Biochemist: We start with an antibody Fv designed against a winged helix DNA-binding protein from Cytophagales.

Target: MITDKETELRGKISERMGKLSIFTINHVGHLMGKKANRELIRSGFKLQIEQLPILFTVYFSGTDLPSQQEIANLIQKDKSGIQRSIRTLERDGYLRIVADEIDRRKNLIQLTPAGKMVVEKIIEEAEKIDKQVTDQLSAEELHTFMTTLRKISSLLGE

Starting design: VH: EVQLVESGAEVKKPGSSVKVSCKASGYFFRFYDIHWVRQAPGQGLEWMGGIVIRYDLAYYAQKFQGRVTITADESTSTAYMELSSLRSEDTAVYYCARFPIWPFINRSVWGQGTTVTVSS VL: QSALTQPASVSGSLGQSVTISCTGTSSDVVELDLVSWYQQHPGKAPNLMIYENKRASGVSNRFSGSKSGNTASLTISGLQAEDEADYYCSSEAEPYQYVFGGGTKLTVL

The predicted pose of the binder on its target:
């Protein structure tokens, strides 16, 4: 049971967080991250939530496999951090590094069957959550919302 | 290899309709929009409309509203654009395109283009 | 009558830099922070160079996008002969309403 002072403090915090867009975005991201992490734990996969953007980037690339540098650029993280995460994912059996047939100096990133399986499971759960939210929005509301997020990303990324 | 392959060239009479297909391969079709863009001889690119595959939600440029219909079939990974009441001004190359998906993919893929000639 | 206006042509010498502008006619409608740039060689489909002011995957670092006020810009440094092409900017004019600029022919001297 929360005390009367704690209830009032939570109300004031919630009001201020709701007025600042960055706090609202961070809170929604935190809630989504908690859901994703619970699914990873429940499924028993040896993964950290911070590794998922790498796996998704490779998955959504299809047969046009990305390089480590391309992944780093897309995720907006330093190359050495991405390289370490890729090595961990390779060690754990979720991806492999293959040479580019045209430029043998360029290393491309490919999902293993296990990596593909885990990504598809996480996408399934994400689609269920996404549909619950997007079914409550008009097509115009959803498009405007996504466009605004992309604009914020563009303004902050470079 | 990620590809979009369009149907072959067409010669049409004014007043008729044309339906161009766009077969996707090498990627997960449902996660991308497909856009249709045309280019008349010697002219620039003109956006016609698109479809959110995942939600089966088509949307159209105002200029083409009422004349264009965009559809998709996930089971065959194929998008379609049908343009009705053709006029000579509709003579153009018609492209389908997969635009990038934020935040993970910043590449585009274009079909080879379908030439539609409208002449009497 | 496009919501995005580009110069009809620009030229530059080998090894130099050029900038192609893309100006919105109504800043309340066109999202200049989300401008994309396409390169098109004769007889070919367009190719994405800049996506939302960031270089597309696999594109040379000689290409960069930027925005200042109501104008987006594509800058090509170290001009090479193969850069000679038509260049189009693109963005949303309204929700679910995409637009291309009129195109700019780049000539490399």
């Amino acid at each position: 049971m929360i005390t009367d002072k704690e209830t009032e403090l939570r109300g004031k915090i919630s009001e201020r967080m709701g007025k600042l867009s960055i706090f609202t975005i961070n809170h929604v991201g935190h809630l989504m991250g908690k859901k994703a992490n619970r699914e990873l734990i429940r499924s028993g996969f040896k993964l950290q939530i911070e590794q998922l953007p790498i796996l998704f980037t490779v998955y959504f690339s299809g047969t046009d496999l990305p390089s480590q540098q391309e992944i780093a650029n897309l995720i907006q993280k330093d190359k050495s951090g991405i390289q370490r995460s890729i090595r961990t994912l390779e060690r754990d059996g979720y991806l492999r590094i293959v040479a580019d047939e045209i430029d043998r100096r360029k290393n491309l990133i490919q999902l293993t069957p296990a990596g593909k399986m885990v990504v598809e499971k996480i996408i399934e759960e994400a689609e269920k959550i996404d549909k619950q939210v997007t079914d409550q929005l008009s097509a115009e509301e959803l498009h405007t919302f996504m466009t605004t997020l992309r604009k914020i990303s563009s303004l902050l990324g470079e | 290899e990620v590809q979009l392959v369009e149907s072959g060239a067409e010669v049409k009479k004014p007043g008729s309709s044309v339906k161009v297909s766009c077969k996707a391969s090498g990627y997960f079709f449902r996660f991308y929009d497909i856009h249709w863009v045309r280019q008349a001889p010697g002219q620039g690119l003109e956006w016609m409309g698109g479809i959110v595959i995942r939600y089966d939600l088509a949307y159209y440029a105002q200029k083409f509203q009422g004349r264009v219909t965009i559809t998709a079939d996930e089971s065959t990974s194929t998008a379609y654009m049908e343009l009705s009441s053709l006029r000579s001004e509709d003579t153009a190359v018609y492209y389908c395109a997969r635009f990038p998906i934020w935040p993970f993919i910043n590449r585009s893929v274009w079909g080879q283009g379908t030439t539609v000639t409208v002449s009497s | 009558q496009s919501a995005l206006t580009q110069p009809a042509s620009v030229s530059g010498s080998l090894g130099q830099s050029v900038t192609i502008s893309c100006t919105g006619t109504s800043s309340d409608v066109v999202e200049l922070d989300l401008v994309s740039w396409y390169q098109q060689h004769p007889g070919k489909a367009p190719n994405l160079m800049i996506y939302e002011n960031k270089r597309a995957s696999g594109v040379s670092n000689r290409f960069s996008g930027s925005k200042s006020g109501n104008t987006a810009s594509l800058t090509i440094s170290g001009l090479q002969a193969e850069d000679e092409a038509d260049y189009y900017c693109s963005s949303e004019a309204e929700p679910y309403q995409y637009v291309f600029g009129g195109g700019t022919k780049l000539t490399v001297l």

How does it sit, using HC and LC for the heavy and light chains and numbering each sequentially?

Structural biologist: Mostly against helices. HC Phe31, Phe104 and Ile105 gather around target Phe60, while HC Arg30, Arg54 and Arg107 pair with target Glu127, Asp130 and Glu70, respectively. The LC covers the region around target His143, Arg150 and Lys151. All structures and outcomes here are predictions, with no measured affinities behind them.

Biochemist: The first round is LC Y96L. What happens?

Structural biologist: In CDR-L3, Tyr96 hydrogen-bonds to the backbone of target Ala139 and rests against target His143. The mutant ranks lower, so the starting design stays. It has no reliable pose, but leucine lacks both the hydroxyl and the aromatic ring, which may explain the drop.

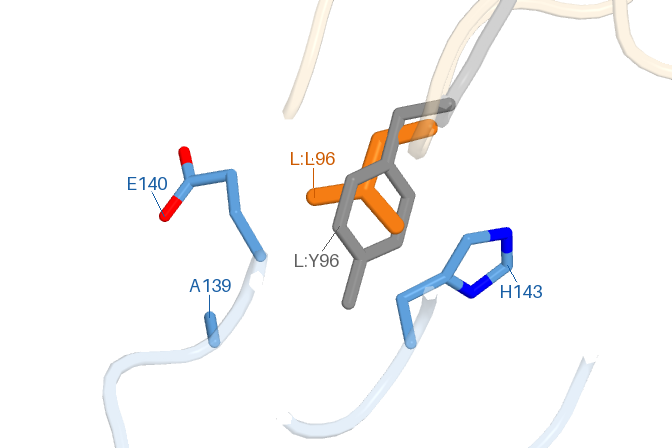
LC Y96L near target Ala139, Glu140 and His143, with the old side chain gray, the new one orange and target residues blue. Only one of the repeated predictions is pictured each time, with dashes for its possible hydrogen bonds; the text follows the consensus of the predictions, so the two can differ.

Biochemist: What about HC Y55R?

Structural biologist: Tyr55, in CDR-H2, hydrogen-bonds to target Asp130. Arginine ranks higher, giving the best design so far. It only grazes target Leu142, so direct contacts don't explain the gain, though a positive charge may suit this acidic neighborhood.

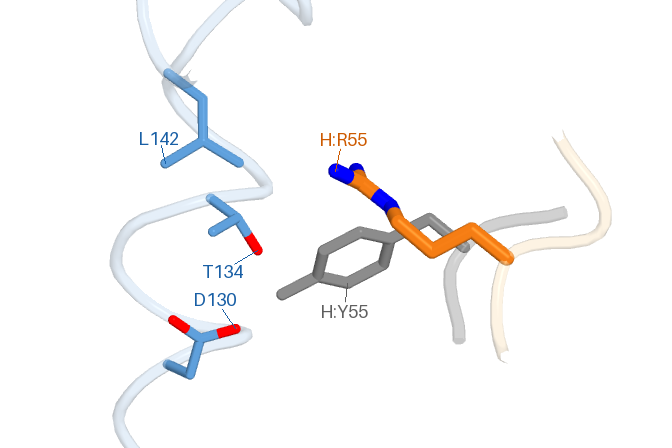
HC Y55R beside target Asp130, Thr134 and Leu142.

Biochemist: With that carried forward, how does HC F28A fare?

Structural biologist: Phe28 in CDR-H1 lies against target Tyr59. The mutation ranks higher and is kept. Alanine still touches that tyrosine, while LC Glu52 loses its packing against target Arg150. The large ring seems dispensable, but why removing it helps is unclear.

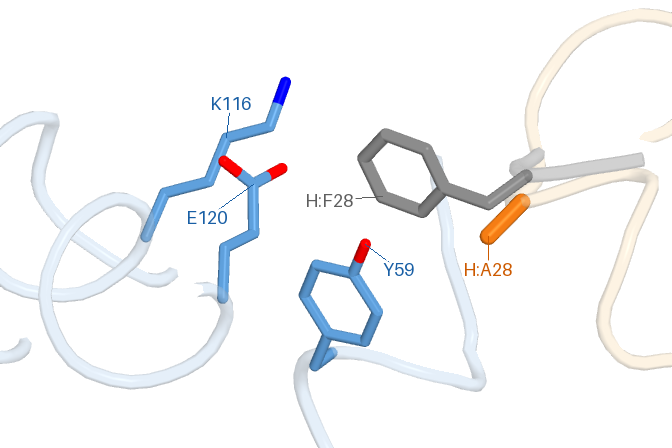
HC F28A with target Tyr59, Lys116 and Glu120.

Biochemist: And HC I105P, in CDR-H3?

Structural biologist: Ile105 contacts target Phe60 and Ser61. The ranking is essentially unchanged, so isoleucine stays. Proline just brushes target Leu74. LC Asp33 gains a backbone hydrogen bond to target Ser154, and HC Phe31 loses contact with target Tyr59. These gains and losses may offset one another.

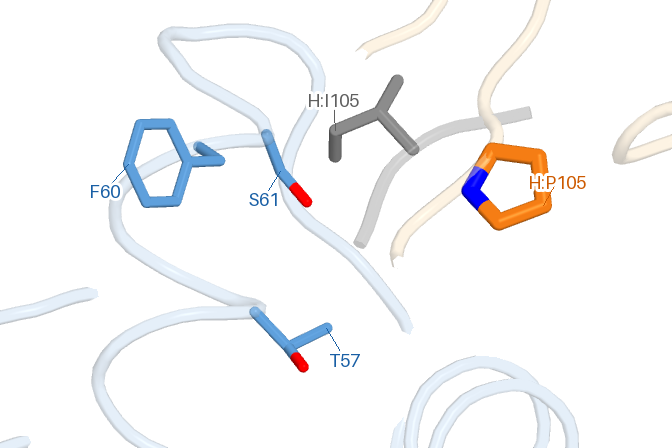
HC I105P alongside target Thr57, Phe60 and Ser61.

Biochemist: What does HC Y32K do?

Structural biologist: Tyr32 in CDR-H1 hydrogen-bonds to the backbone of target Phe60. With lysine, the design ranks lower and is set aside. Lysine finds no lasting partner, suggesting that its flexible chain cannot replace a hydroxyl held in position by a rigid ring.

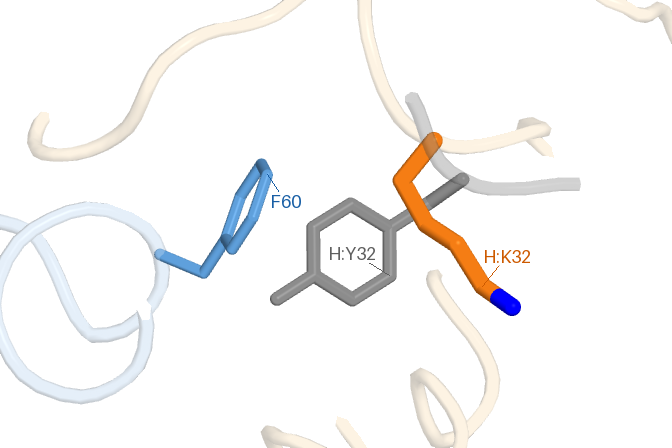
HC Y32K next to target Phe60.

Biochemist: The next round combines HC W102E and HC P103I. What comes of it?

Structural biologist: Both sit in CDR-H3. Trp102 lies against target Leu149, Arg150 and Ser153, while Pro103 scarcely reaches target Leu74. The pair ranks higher and joins HC Y55R and F28A in the best design so far.

Glu102 contacts target Arg150 and hydrogen-bonds to Ser153, and Ile103 remains as marginal as the proline. Elsewhere, HC Phe31 gains packing against target Glu127, HC Arg54 a salt bridge to target Asp130, and HC Arg55 a hydrogen bond to target Thr134. HC Phe31 leaves target Tyr59, and HC Ile105 leaves target Phe60. An acid beside target Arg150 is chemically plausible, but neither mutation can be credited alone.

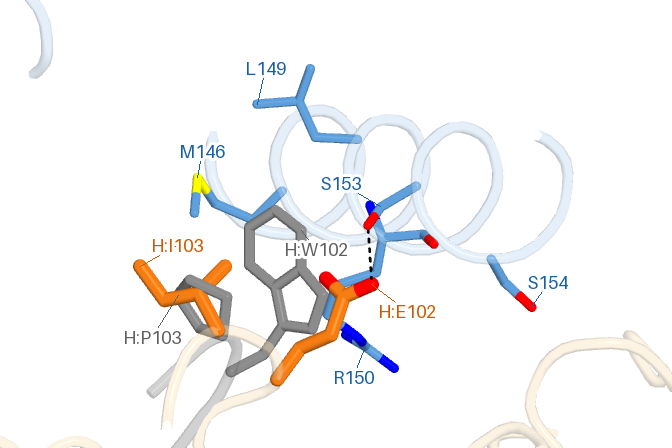
HC W102E and P103I with target Met146, Leu149, Arg150, Ser153 and Ser154.

Biochemist: How about HC I105W?

Structural biologist: Ile105 now nestles among target Thr57, Pro66, Glu70 and Leu74. Tryptophan ranks far lower and is dropped. Of those partners it keeps only Leu74. LC Glu52 gains a backbone hydrogen bond to target Ser154, but the hydrogen bonds from HC Val2 to target Thr63 and LC Ser57 to target Glu70 disappear, as does HC Leu57's contact with target Ala139. The bulky ring probably fits poorly and shifts the wider interface.

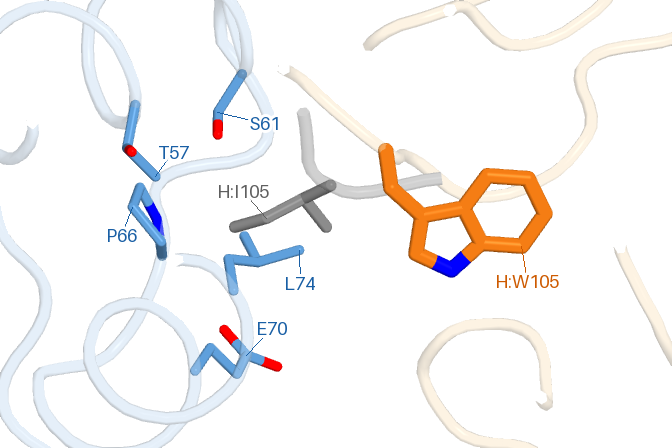
HC I105W among target Thr57, Ser61, Pro66, Glu70 and Leu74.

Biochemist: And HC R107E, in the same loop?

Structural biologist: Arg107 forms a salt bridge with target Glu70, and lies against target Asp64 while hydrogen-bonding to its backbone. This variant ranks far lower, so arginine stays. No dependable pose emerges, but glutamate would likely be repelled by those acidic residues.

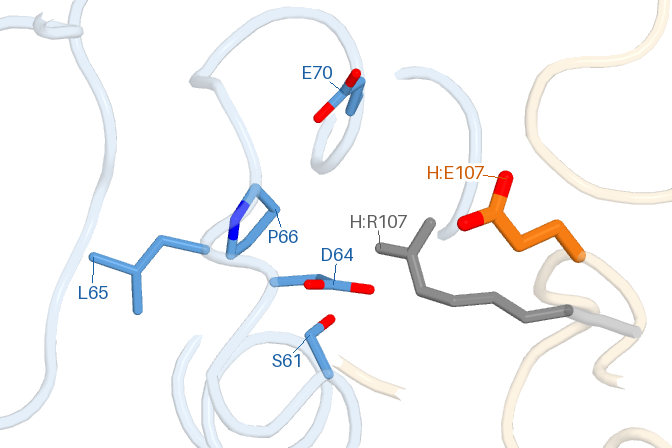
HC R107E near target Ser61, Asp64, Leu65, Pro66 and Glu70.

Biochemist: Where does LC Y96E land?

Structural biologist: Tyr96 still engages target His143 and the Ala139 backbone. Glutamate ranks far lower and is not kept. Its complex cannot be placed with confidence; presumably a carboxylate substitutes for neither the ring nor its hydrogen-donating hydroxyl.

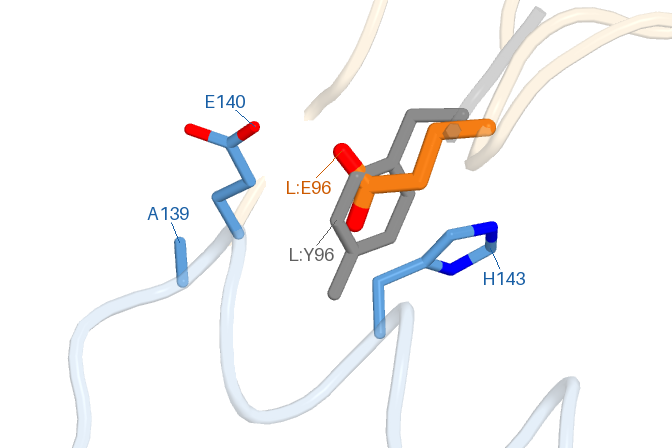
LC Y96E beside target Ala139, Glu140 and His143.

Biochemist: What happens with LC E31W?

Structural biologist: Glu31 in CDR-L1 makes a salt bridge with target Lys151. The mutant ranks about level with the best design so far, which stays as it is. Tryptophan makes no persistent target contact, so that salt bridge seems to contribute little.

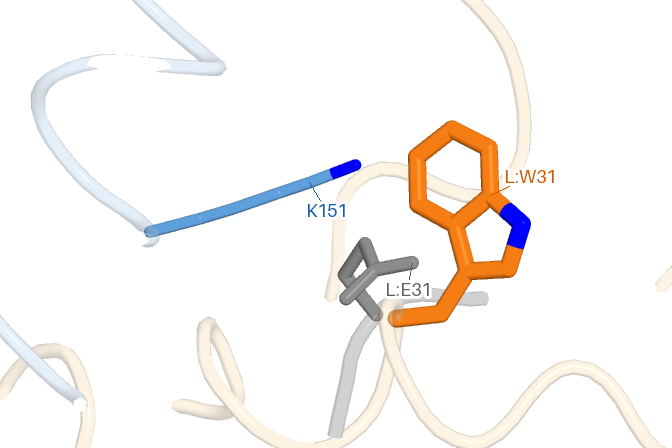
LC E31W next to target Lys151.

Biochemist: And HC F104M together with LC P95K?

Structural biologist: Phe104 in CDR-H3 sits against target Phe56 and Phe60, while Pro95 in CDR-L3 skims target Glu140, His143 and Thr144. The combination ranks far lower and is discarded. Methionine only brushes target Phe60 and Leu74, and lysine holds no contact. HC Tyr32 and Ile103 gain packing against target Phe60, but LC Tyr96 loses its hydrogen bond to target Ala139. Lost aromatic packing, a loop loosened by removing proline, or both could be responsible.

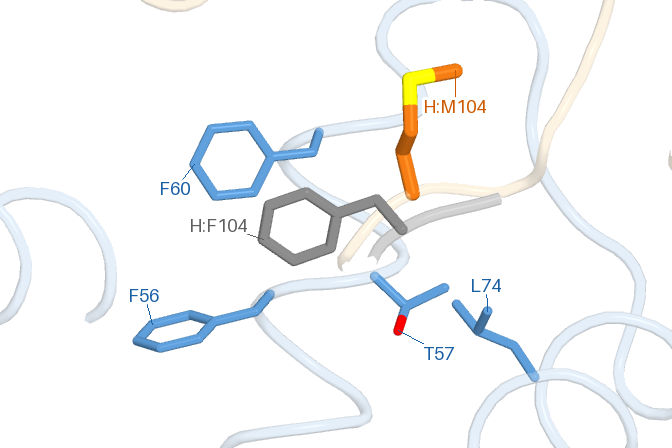
HC F104M with target Phe56, Thr57, Phe60 and Leu74.

Biochemist: How does LC Y96K compare?

Structural biologist: It replaces the tyrosine that meets target Ala139 and His143, and it ranks lower, so tyrosine remains. Lysine settles on no target residue. HC Phe31, Tyr32 and Phe104 gain packing against target Tyr59, Phe60 and Thr57, respectively, but HC Phe31, Arg54 and Arg55 lose their links to target Glu127, Asp130 and Thr134. This suggests the tyrosine helps position the whole Fv.

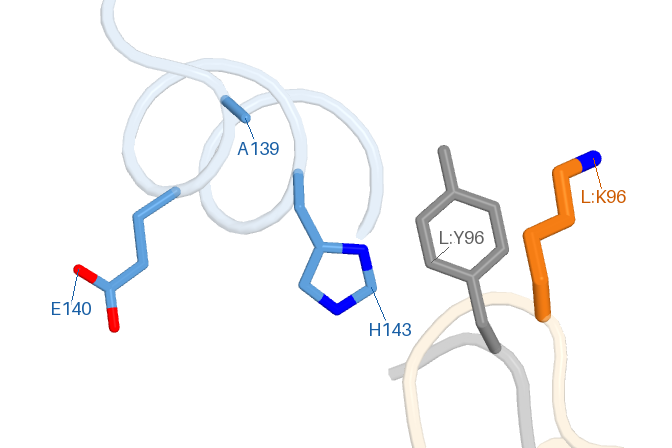
LC Y96K near target Ala139, Glu140 and His143.

Biochemist: What about LC Y96L on the current background?

Structural biologist: Tyr96 has the same partners as at the start, target Ala139 and His143. This time leucine ranks far lower, and it is again left out. The pose is uncertain, but the accumulated HC mutations apparently cannot compensate for the missing tyrosine.

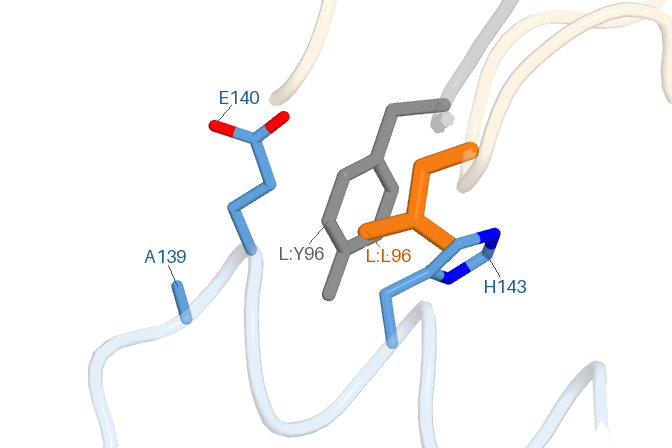
LC Y96L laid onto the earlier design's pose, with target Ala139, Glu140 and His143.

Biochemist: And LC Y96D?

Structural biologist: Against tyrosine, with its bond to target Ala139 and packing on His143, aspartate ranks far lower and is rejected. It hardly reaches that histidine. LC Pro95 packs there instead, and LC Glu52 gains a backbone hydrogen bond to target Ser154, but the same HC links vanish as with lysine. Since hydrophobic, basic and acidic replacements all rank lower, tyrosine's shape and hydroxyl probably matter more than charge.

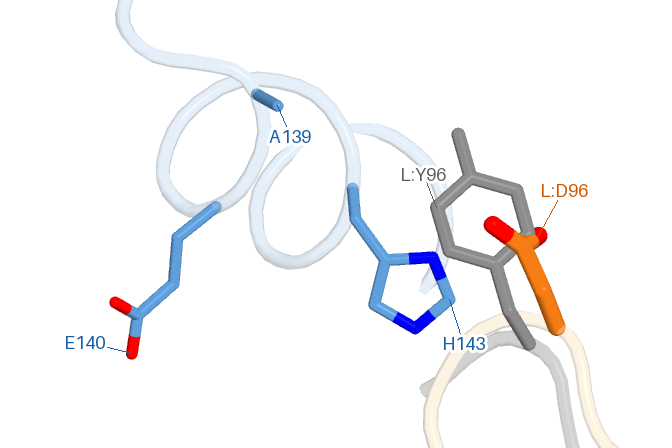
LC Y96D alongside target Ala139, Glu140 and His143.

Biochemist: What does HC R107F with LC Y96L give?

Structural biologist: HC Arg107 engages target Asp64 and Glu70, and LC Tyr96 engages target Ala139 and His143. The double mutant ranks far lower and is not adopted. There is no trustworthy pose to inspect. Phenylalanine cannot form a salt bridge, but LC Y96L alone already causes a large drop, so the effect of HC R107F is unresolved.

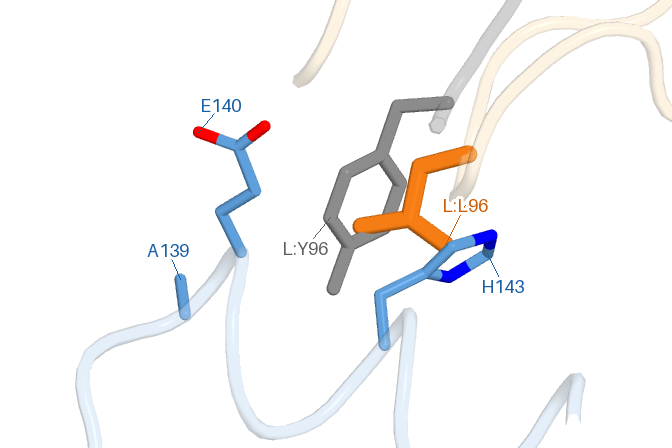
LC Y96L from this variant, laid onto the earlier design's pose, with target Ala139, Glu140 and His143.

Biochemist: Which design is best overall?

Structural biologist: The one carrying HC F28A, Y55R, W102E and P103I, with the LC unchanged. It ranks far higher than the start, and its interface is predicted with moderate confidence.

Final design: VH: EVQLVESGAEVKKPGSSVKVSCKASGYAFRFYDIHWVRQAPGQGLEWMGGIVIRRDLAYYAQKFQGRVTITADESTSTAYMELSSLRSEDTAVYYCARFPIEIFINRSVWGQGTTVTVSS VL: QSALTQPASVSGSLGQSVTISCTGTSSDVVELDLVSWYQQHPGKAPNLMIYENKRASGVSNRFSGSKSGNTASLTISGLQAEDEADYYCSSEAEPYQYVFGGGTKLTVL

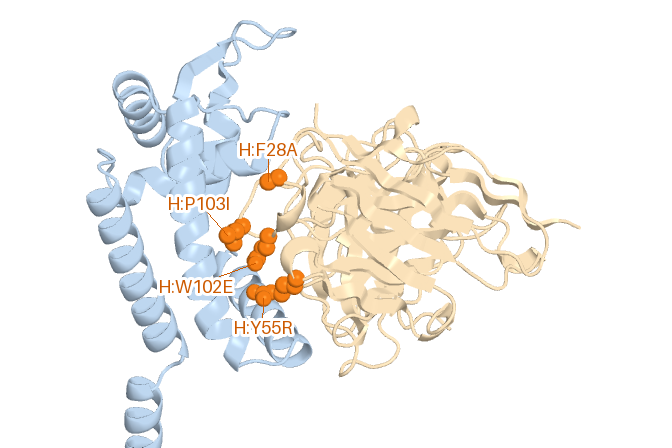
The whole final complex, with the target pale blue, the binder pale orange and side chains that differ from the start as orange spheres.

Biochemist: So what does this target want from a binder?

Structural biologist: The predictions favor tyrosines that reach the target backbone: LC Tyr96 at target Ala139, with its ring against His143, and HC Tyr32 at target Phe60. They also favor positive charge near the target's acids, with HC Arg107 at target Asp64 and Glu70, and HC Arg55 near target Asp130 and Thr134. A small residue suffices at HC position 28.

Aromatic HC Phe104 against target Phe56 and Phe60, and acidic HC Glu102 beside target Arg150 and Ser153, also look favorable, though that evidence comes from paired mutations. LC position 31 tolerates losing its salt bridge, and HC position 105 accepts isoleucine or proline. The predictions argue against tryptophan at HC 105, an acid at HC 107, lysine at HC 32, and every replacement tried for LC Tyr96.